Antibody variants against a bacterial cytotoxin

The target is a bacterial cytotoxin, possibly a single domain of it, with this sequence: MRVARDPQFIREFTALPKTMQERATQKLALFLENPRHPSLRVKKMEGRGNVWEARITRDYRFTFEIIGDLCKLRRIGTHDILKRP

The starting antibody Fv, its heavy chain (HC) and light chain (LC) each numbered sequentially, is: VH: QVQLLQSGAELVRPGSSVKISCKASGYTFADYYMHWVKQRPGQGLEWIGQIYPLSGRTHYNGNFRDKATLTADKSSSTAYMHLSSLTSEDSAVYFCARLMLAPLSLDYWGQGTLVTVSA VL: DIQMTQSPASLSVSVGETVTITCRASENINGLLIWYQQKQGKSPQLLVYAASKLEDGVPSRFSGSGSGTQYSLKINSLQSEDFGSYYCQHGTFTSFTFGAGTKLEIK

Here is the predicted structure of the unmutated complex.
């Protein structure tokens, strides 16, 4: 699986608290190795085309698209990112 | 608090092999990719490869595919690099470094391990 | 693969001068550009990530900038401890590339 990062994803990542940056890194690595891992709670966003979400913690998550063999990382942050995933 | 402590200098003969270690502390070793980087005397940095310790999955620079083998021992929080069929071209300092996956940065580096291949 | 062209290769400067080091990527890298500092005989240290974000503990006289294919590291009012080598880096998930480096020497 190839990975791309939206500029917004990078800006949102750099704005996270350091401890959350560490947690996000752990979850992103797990996601790239096994996107079906139960702790990620991956699910497709209803009504949002081909946009998916994965869980970092109870309060933090990231969104992505799958386009063939490309995973495009879109947003990262609190639950509020789900308003515009 | 994050530390990467590498094994000591090695003096080895051509044609032999060497295994250097990188012991991690201060973070969850299994959850971060570990990278290895070569630097010959007076030269720049050359990427060797990476390992994800949780799964053991590796990716290599093609120039090192037949030279380097990366492994990890989760129980001891230690990454290893095995270098085979050593020549004088392998004389270098070798670094391990931890990956911050989102920005693709190497945020913590080991102190380096000098390998000298001498007849 | 993305090629990273770093310039200049070396620079002879005095304490207090302002220097700029550049790194050019062969294609758009969307700000995924990292800078490292390596002092003589030491390990590289992360200086800047995401093109412009300073790692904790890095003095504010360092700044990174750029977008697309063109990136720069600027050192305002160079200090004696800033001499050494500087490397830019980009990577994909499975492949990493360093620039050839810039050596800052005392004049």
């Amino acid at each position: 699986m190839r990975v791309a990062r939206d500029p917004q994803f990078i800006r949102e990542f750099t704005a996270l608290p350091k401890t959350m940056q560490e947690r996000a890194t752990q979850k992103l690595a797990l996601f790239l190795e096994n996107p079906r891992h139960p702790s990620l709670r991956v699910k497709k966003m209803e009504g949002r085309g081909n946009v998916w979400e994965a869980r970092i913690t109870r309060d933090y998550r990231f969104t992505f698209e799958i386009i063939g063999d490309l995973c495009k990382l879109r947003r990262i942050g609190t639950h509020d990112i789900l308003k515009r995933p | 608090q994050v530390q990467l402590l590498q094994s000591g200098a090695e003096l080895v003969r051509p044609g032999s092999s060497v295994k250097i270690s990188c012991k991690a502390s201060g973070y969850t070793f299994a959850d971060y990719y570990m990278h290895w980087v070569k630097q010959r005397p007076g030269q720049g940095l050359e990427w060797i490869g990476q390992i994800y310790p949780l799964s053991g999955r590796t990716h290599y620079n093609g120039n090192f595919r037949d030279k380097a083998t990366l492994t990890a021992d989760k129980s001891s929080s230690t990454a290893y690099m095995h270098l085979s069929s050593l020549t004088s071209e392998d004389s270098a300092v070798y670094f391990c470094a931890r990956l911050m996956l989102a920005p693709l940065s190497l945020d913590y580096w080991g102190q380096g391990t000098l390998v000298t291949v001498s007849a | 693969d993305i090629q990273m062209t770093q310039s200049p290769a070396s620079l002879s400067v005095s304490v207090g001068e302002t220097v700029t080091i550049t790194c050019r990527a062969s294609e758009n890298i969307n700000g995924l550009l990292i800078w490292y500092q390596q002092k003589q005989g030491k390990s590289p240290q992360l200086l800047v990530y995401a093109a412009s974000k300073l790692e904790d503990g890095v003095p504010s006289r360092f700044s990174g900038s750029g977008s697309g294919t063109q990136y720069s590291l600027k050192i305002n009012s160079l200090q004696s401890e800033d001499f050494g080598s500087y490397y830019c880096q980009h990577g994909t998930f499975t492949s990493f590339t360093f620039g050839a480096g810039t050596k800052l020497e005392i004049k």

All structures and binding outcomes here are computed rather than measured.

Q: HC Tyr52 in CDR-H2 rests against target Ala29 and Glu33, and HC Met100 in CDR-H3 against target Phe13, Gln21 and Thr25. What happens on changing HC tyrosine 52 to phenylalanine and HC methionine 100 to arginine?

A: Predicted binding is far weaker, so the starting design remains the current lead. The model finds no reliable placement for this variant. A charge beside target Phe13 may be costly, but neither substitution is isolated.

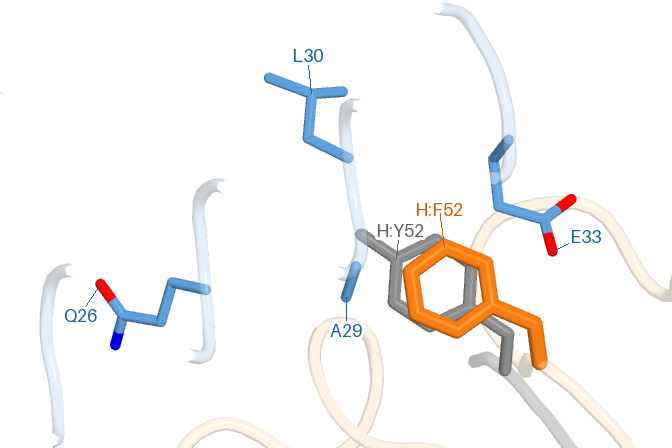
HC tyrosine 52 to phenylalanine near target Ala29 and Glu33, with the old side chain gray, the new one orange and target residues blue. Each close-up shows one of several predicted models, with close polar atoms joined by dashes; the text counts only contacts that most of the models share.

Q: LC Leu32 in CDR-L1 lies against target Arg5 and Ile10. How does LC leucine 32 to alanine fare?

A: Predicted affinity is lower, and the substitution is dropped. Alanine seems too short, hardly reaching either residue, and HC hydrogen bonds to target Arg5 and Gln26 also disappear.

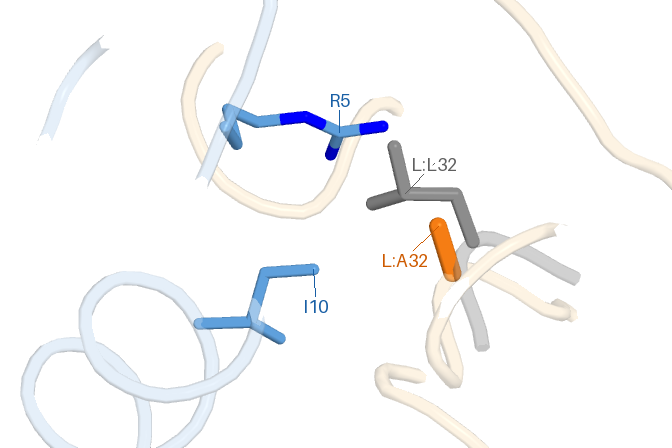
LC leucine 32 to alanine, with target Arg5 and Ile10.

Q: LC Phe93 in CDR-L3 touches target Leu32. What does LC phenylalanine 93 to lysine do?

A: The calculation favors it, making this the current lead. Lysine keeps that contact, while HC Met100 reaches target Glu22 and HC Asp107 forms a salt bridge with target Lys18. The benefit may therefore be indirect.

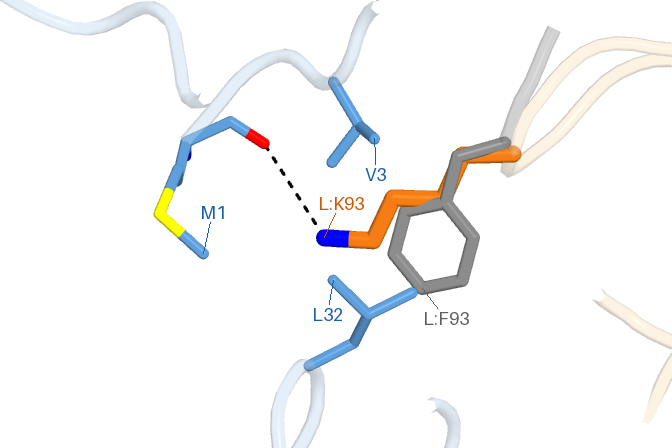
LC phenylalanine 93 to lysine, with target Met1, Val3 and Leu32.

Q: HC Leu104 in CDR-H3 leans on target Arg5. What follows from HC leucine 104 to serine?

A: Predicted binding is stronger, and serine is carried forward. Its hydroxyl hydrogen-bonds to target Arg5, probably suiting that charged side chain better than leucine does. HC Tyr32 gains a hydrogen bond to target Glu22, although the new HC Met100 and HC Asp107 contacts lapse.

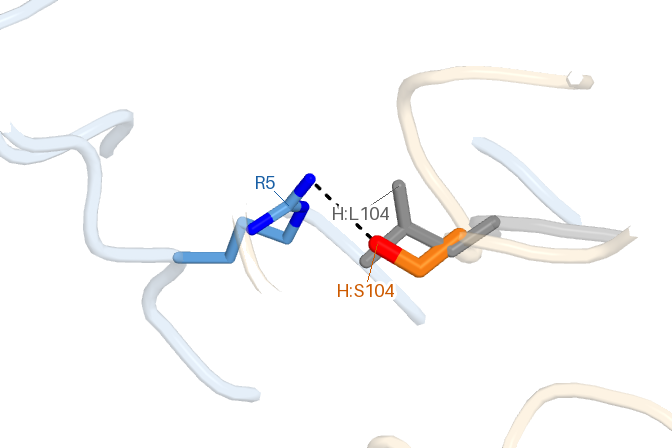
HC leucine 104 to serine, with target Arg5.

Q: HC Leu101 in CDR-H3 nestles against target Leu28, Ala29 and Leu32, and its backbone hydrogen-bonds to target Arg5. What about HC leucine 101 to glycine?

A: The predicted effect is negative, so leucine stays. Glycine makes a backbone hydrogen bond to target Thr25 instead, but it has no side chain to cover the hydrophobic helix face, which likely explains the loss.

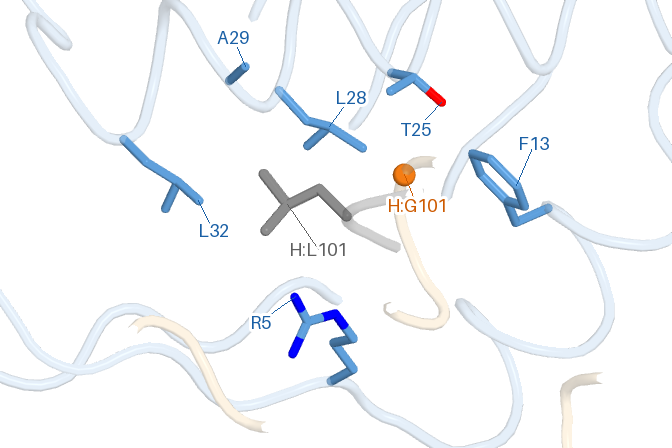
HC leucine 101 to glycine, with target Thr25, Leu28, Ala29 and Leu32.

Q: HC Arg57 in CDR-H2 forms a salt bridge with target Glu33, and LC Leu32 touches target Arg5 and Ile10. How do HC arginine 57 to lysine and LC leucine 32 to methionine fare together?

A: The pair is expected to reduce affinity greatly and is discarded. Methionine keeps leucine's contacts, but lysine touches target Glu33 without a salt bridge, and HC Ser55 loses its hydrogen bond there. Those polar losses are a plausible cause, though either substitution could contribute.

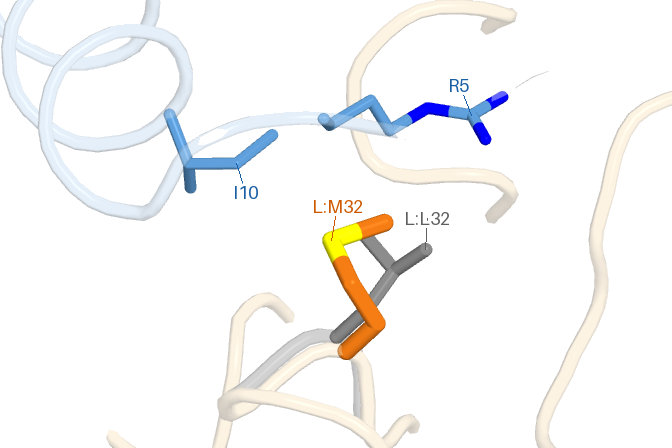
LC leucine 32 to methionine, with target Arg5 and Ile10.

Q: HC Tyr32 in CDR-H1 hydrogen-bonds to target Glu22 and lies along target Thr25 and Gln26, while HC Leu99 in CDR-H3 only grazes target Thr25. What comes of HC tyrosine 32 to phenylalanine with HC leucine 99 to valine?

A: Predicted affinity is higher, and both enter the current lead. Phenylalanine gives up the hydrogen bonds but packs against the same residues, and valine remains peripheral. HC Leu101 moves its backbone hydrogen bond from target Arg5 to Thr25 and loses touch with target Leu32. The loops may settle better, but the credit cannot be divided.

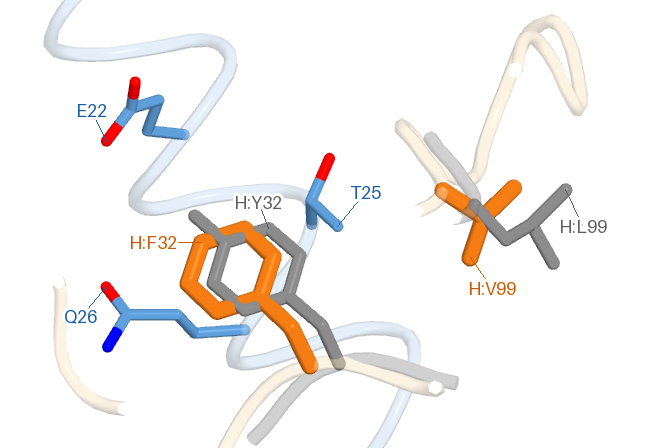
HC tyrosine 32 to phenylalanine and HC leucine 99 to valine, with target Glu22, Thr25 and Gln26.

Q: LC Glu55 in CDR-L2 forms a salt bridge with target Lys18, and LC Lys93 now touches target Leu32 and hydrogen-bonds to the backbone of target Met1. What happens with LC glutamate 55 to aspartate plus LC lysine 93 to tyrosine?

A: Predicted binding is about the same, and neither is kept. Aspartate preserves the salt bridge. Tyrosine spreads over target Val3, Arg5, Leu32 and Leu73, but HC Tyr33 lets go of target Glu33, so gains and losses may cancel.

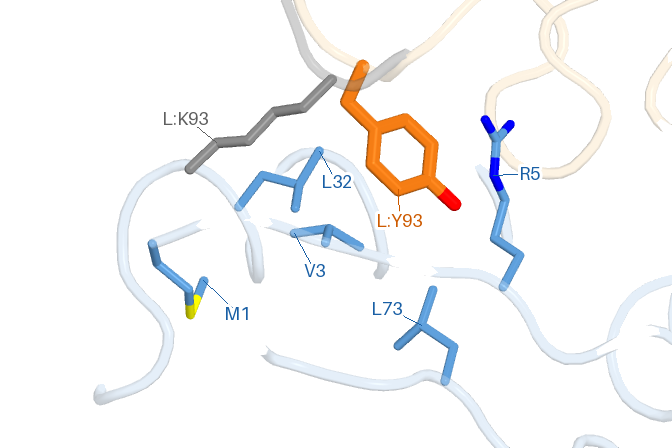
LC lysine 93 to tyrosine, with target Val3, Arg5, Leu32 and Leu73.

Q: With LC Lys93 still contacting target Met1 and Leu32, what does the reversal, LC lysine 93 to phenylalanine, do?

A: The predicted effect is positive, giving a new current lead. The ring now covers target Val3, Arg5, Leu28, Leu32 and Leu73, much more than it did originally. HC Tyr52 gains a hydrogen bond to the backbone of target Leu30, although HC Tyr33 leaves target Glu33. The intervening HC substitutions probably let the ring reach this largely hydrophobic patch.

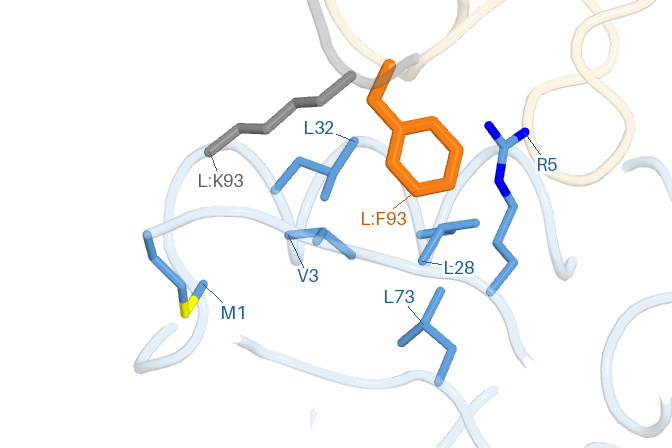
LC lysine 93 to phenylalanine, with target Val3, Leu28, Leu32 and Leu73.

Q: LC Tyr49, a framework residue, rests on target Thr14. Does LC tyrosine 49 to leucine matter?

A: Predicted affinity hardly moves, so tyrosine stays. Leucine keeps the contact, and LC Lys53 adds a hydrogen bond to the backbone of target Thr14. An aromatic ring appears unnecessary here.

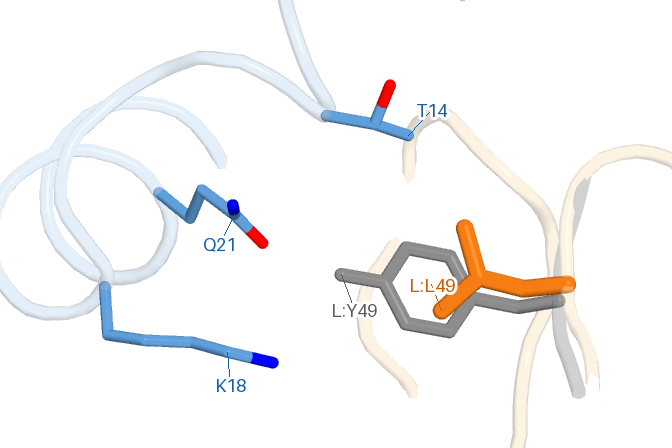
LC tyrosine 49 to leucine, with target Thr14, Lys18 and Gln21.

Q: LC Leu32 meets target Arg5 and Ile10, and LC Phe93 covers the patch around target Leu28, Leu32 and Leu73. What about LC leucine 32 to tryptophan with LC phenylalanine 93 to alanine?

A: The calculation strongly disfavors this variant, and it is set aside. Tryptophan additionally reaches target Phe9, but alanine only brushes target Val3 and Leu32. Uncovering the patch probably hurts, though tryptophan's bulk may share the blame.

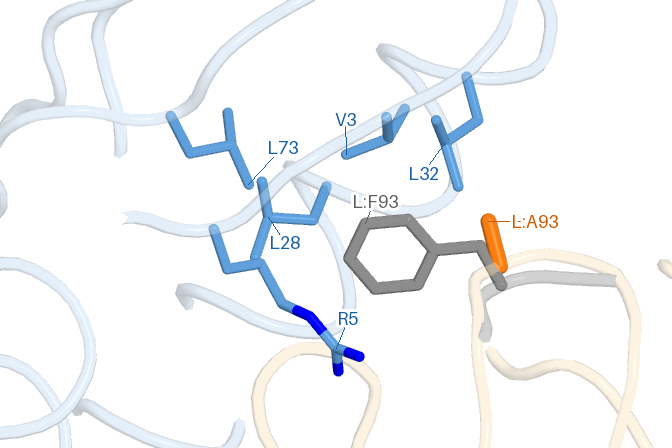
LC phenylalanine 93 to alanine, with target Val3, Leu28, Leu32 and Leu73.

Q: HC Ala102 in CDR-H3 sits against target Phe13 with its backbone hydrogen-bonded to target Arg5, which LC Thr92 in CDR-L3 scarcely touches. How do HC alanine 102 to glutamate and LC threonine 92 to proline fare?

A: Predicted binding is much weaker, and the current lead stands. Glutamate trades the backbone bond for a salt bridge with target Arg5 and presses against target Phe9 and Phe13, while HC Met100 loses target Phe13. A bulky acid may fit poorly among these rings, though proline, still marginal to the interface, could also distort its loop.

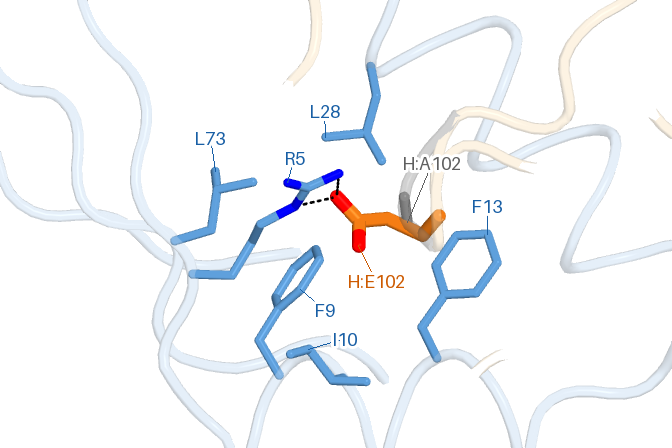
HC alanine 102 to glutamate, with target Arg5, Phe9 and Phe13.

Q: HC Ala102 again starts against target Phe13 and bonded to target Arg5. What does HC alanine 102 to tyrosine do alone?

A: Predicted affinity is far lower, so alanine stays. Tyrosine touches target Arg5, Phe9, Ile10 and Phe13, but the backbone bond disappears, as does the one from HC Leu101 to target Thr25. The ring likely pushes the loop out of position.

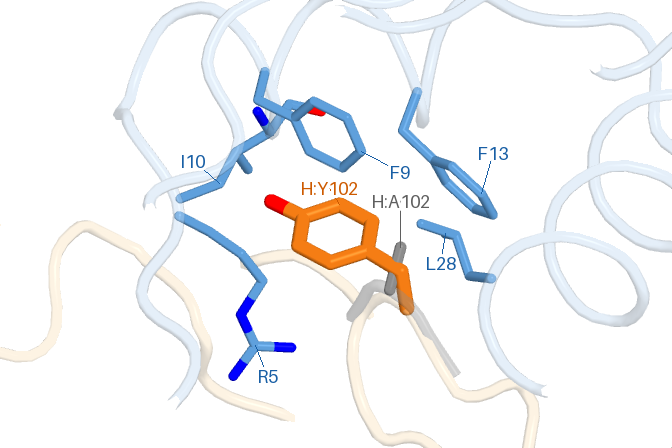
HC alanine 102 to tyrosine, with target Arg5, Phe9, Ile10 and Phe13.

Q: HC Met100 now contacts target Phe13, Gln21 and Glu22. What follows from HC methionine 100 to leucine?

A: The predicted effect is roughly neutral, and methionine is retained. Leucine keeps target Phe13 and Gln21, apparently serving as a similar hydrophobic filler. HC Asp107 gains a salt bridge with target Lys18, perhaps offset by like charges drawing together nearby.

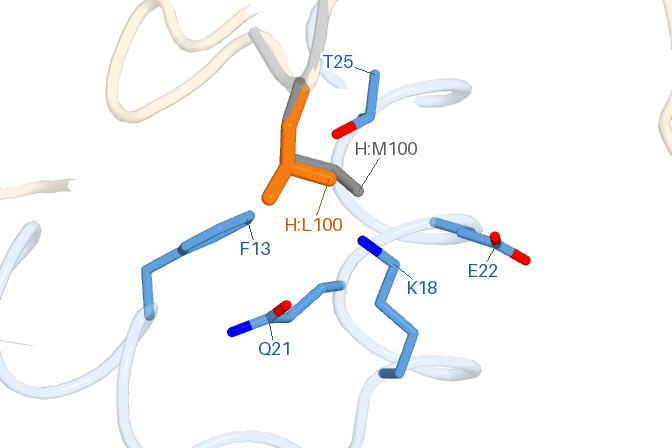
HC methionine 100 to leucine, with target Phe13, Gln21 and Glu22.

Q: At the same HC Ala102 site beside target Arg5 and Phe13, how does HC alanine 102 to phenylalanine fare?

A: It is expected to reduce affinity sharply and is not adopted. The ring touches the same residues as tyrosine and also loses the backbone bond to target Arg5. This points to size, rather than tyrosine's hydroxyl, as the difficulty.

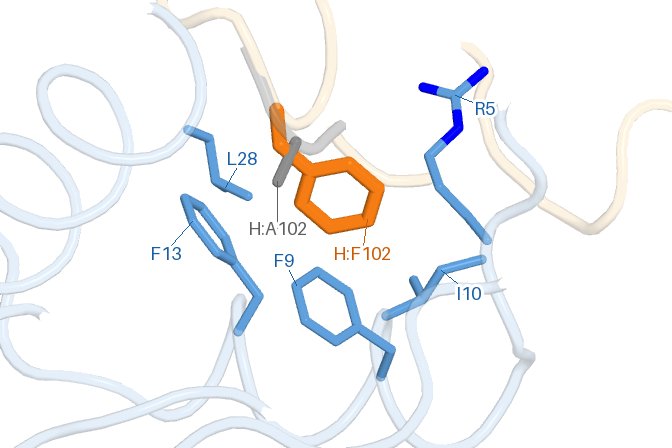
HC alanine 102 to phenylalanine, with target Arg5, Phe9, Ile10 and Phe13.

Q: HC Tyr52 lies on target Ala29 and Glu33 and hydrogen-bonds to the backbone of target Leu30. What happens with HC tyrosine 52 to proline?

A: Predicted binding is weaker, leaving the current lead unchanged. Proline touches only target Glu33, and CDR-H1 loses its grip on target Gln26. The missing ring and hydroxyl probably both matter.

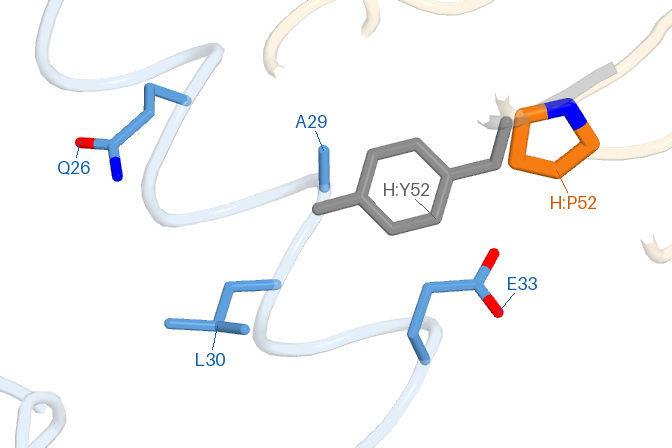
HC tyrosine 52 to proline, with target Gln26, Ala29, Leu30 and Glu33.

Q: Given those same HC Tyr52 contacts with target Ala29, Leu30 and Glu33, what about HC tyrosine 52 to tryptophan?

A: The calculation disfavors it, so tyrosine remains. Tryptophan covers these residues without the hydrogen bond, and HC Phe32 loses target Gln26. Tyrosine's size and polar tip seem the better match.

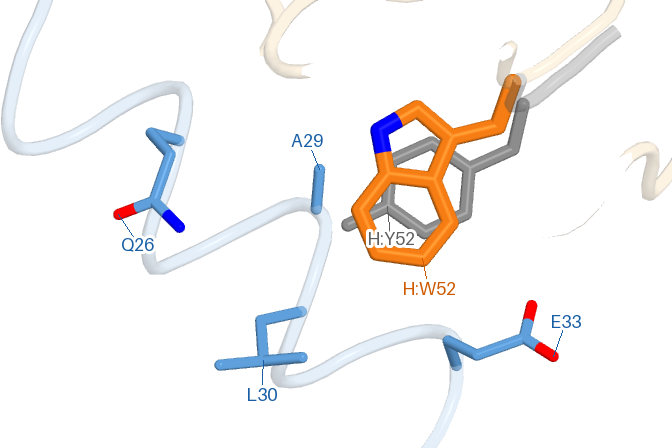
HC tyrosine 52 to tryptophan, with target Ala29, Leu30 and Glu33.

Q: HC Asp31 in CDR-H1 touches and hydrogen-bonds to target Gln26. What does HC aspartate 31 to histidine do?

A: Predicted affinity is essentially unchanged, and aspartate is kept. Histidine makes the same contacts, suggesting that a negative charge is not required. HC Tyr52 loses its bond to target Leu30, so that bond alone may not explain the preference for tyrosine.

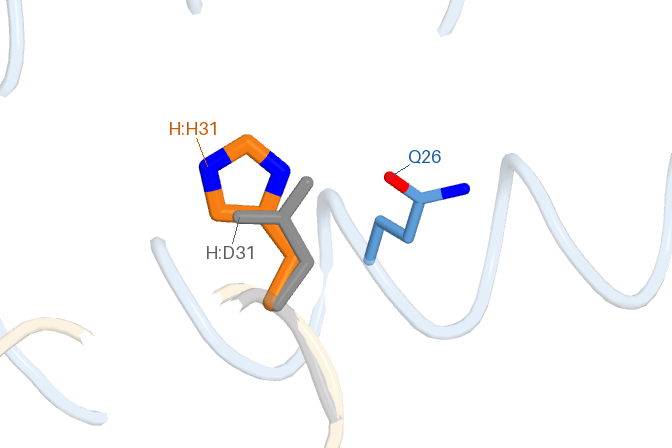
HC aspartate 31 to histidine, with target Gln26.

The best design overall carries HC tyrosine 32 to phenylalanine, HC leucine 99 to valine and HC leucine 104 to serine, with the LC back at its starting sequence. Its interface is confidently modelled, and its predicted binding is far stronger than the starting design's.

Its sequence is: VH: QVQLLQSGAELVRPGSSVKISCKASGYTFADFYMHWVKQRPGQGLEWIGQIYPLSGRTHYNGNFRDKATLTADKSSSTAYMHLSSLTSEDSAVYFCARVMLAPSSLDYWGQGTLVTVSA VL: DIQMTQSPASLSVSVGETVTITCRASENINGLLIWYQQKQGKSPQLLVYAASKLEDGVPSRFSGSGSGTQYSLKINSLQSEDFGSYYCQHGTFTSFTFGAGTKLEIK

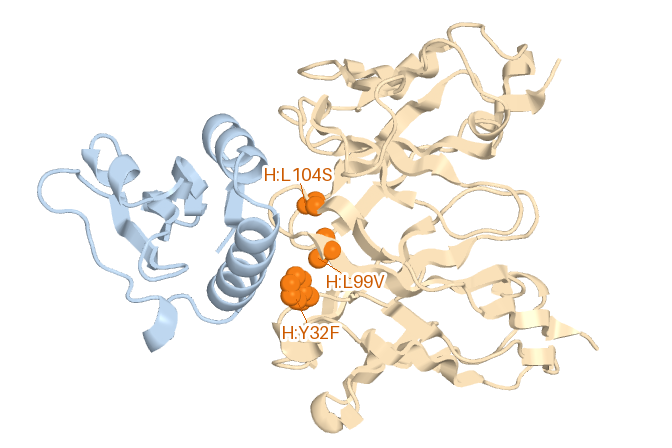
The final complex, with the target pale blue, the binder pale orange and side chains that differ from the start as orange spheres.

The predictions favor hydrophobic cover for the target's helices and adjoining strands: leucine at HC 101 against target Leu28 and Ala29, leucine at LC 32 against target Ile10, and methionine or leucine at HC 100 against target Phe13. Once the HC substitutions are in place, they prefer phenylalanine over lysine at LC 93. Around target Arg5, they favor a small alanine at HC 102 and a hydrogen-bonding serine at HC 104. Near target Glu33, they favor tyrosine at HC 52 and probably arginine at HC 57. HC 31 and LC 49 tolerate the alternatives tried.

The calculations argue against large side chains at HC 102, stripping back the leucines at HC 101 or LC 32, and proline or tryptophan at HC 52. Extra contacts bring no predicted benefit when they appear to displace CDR-H3.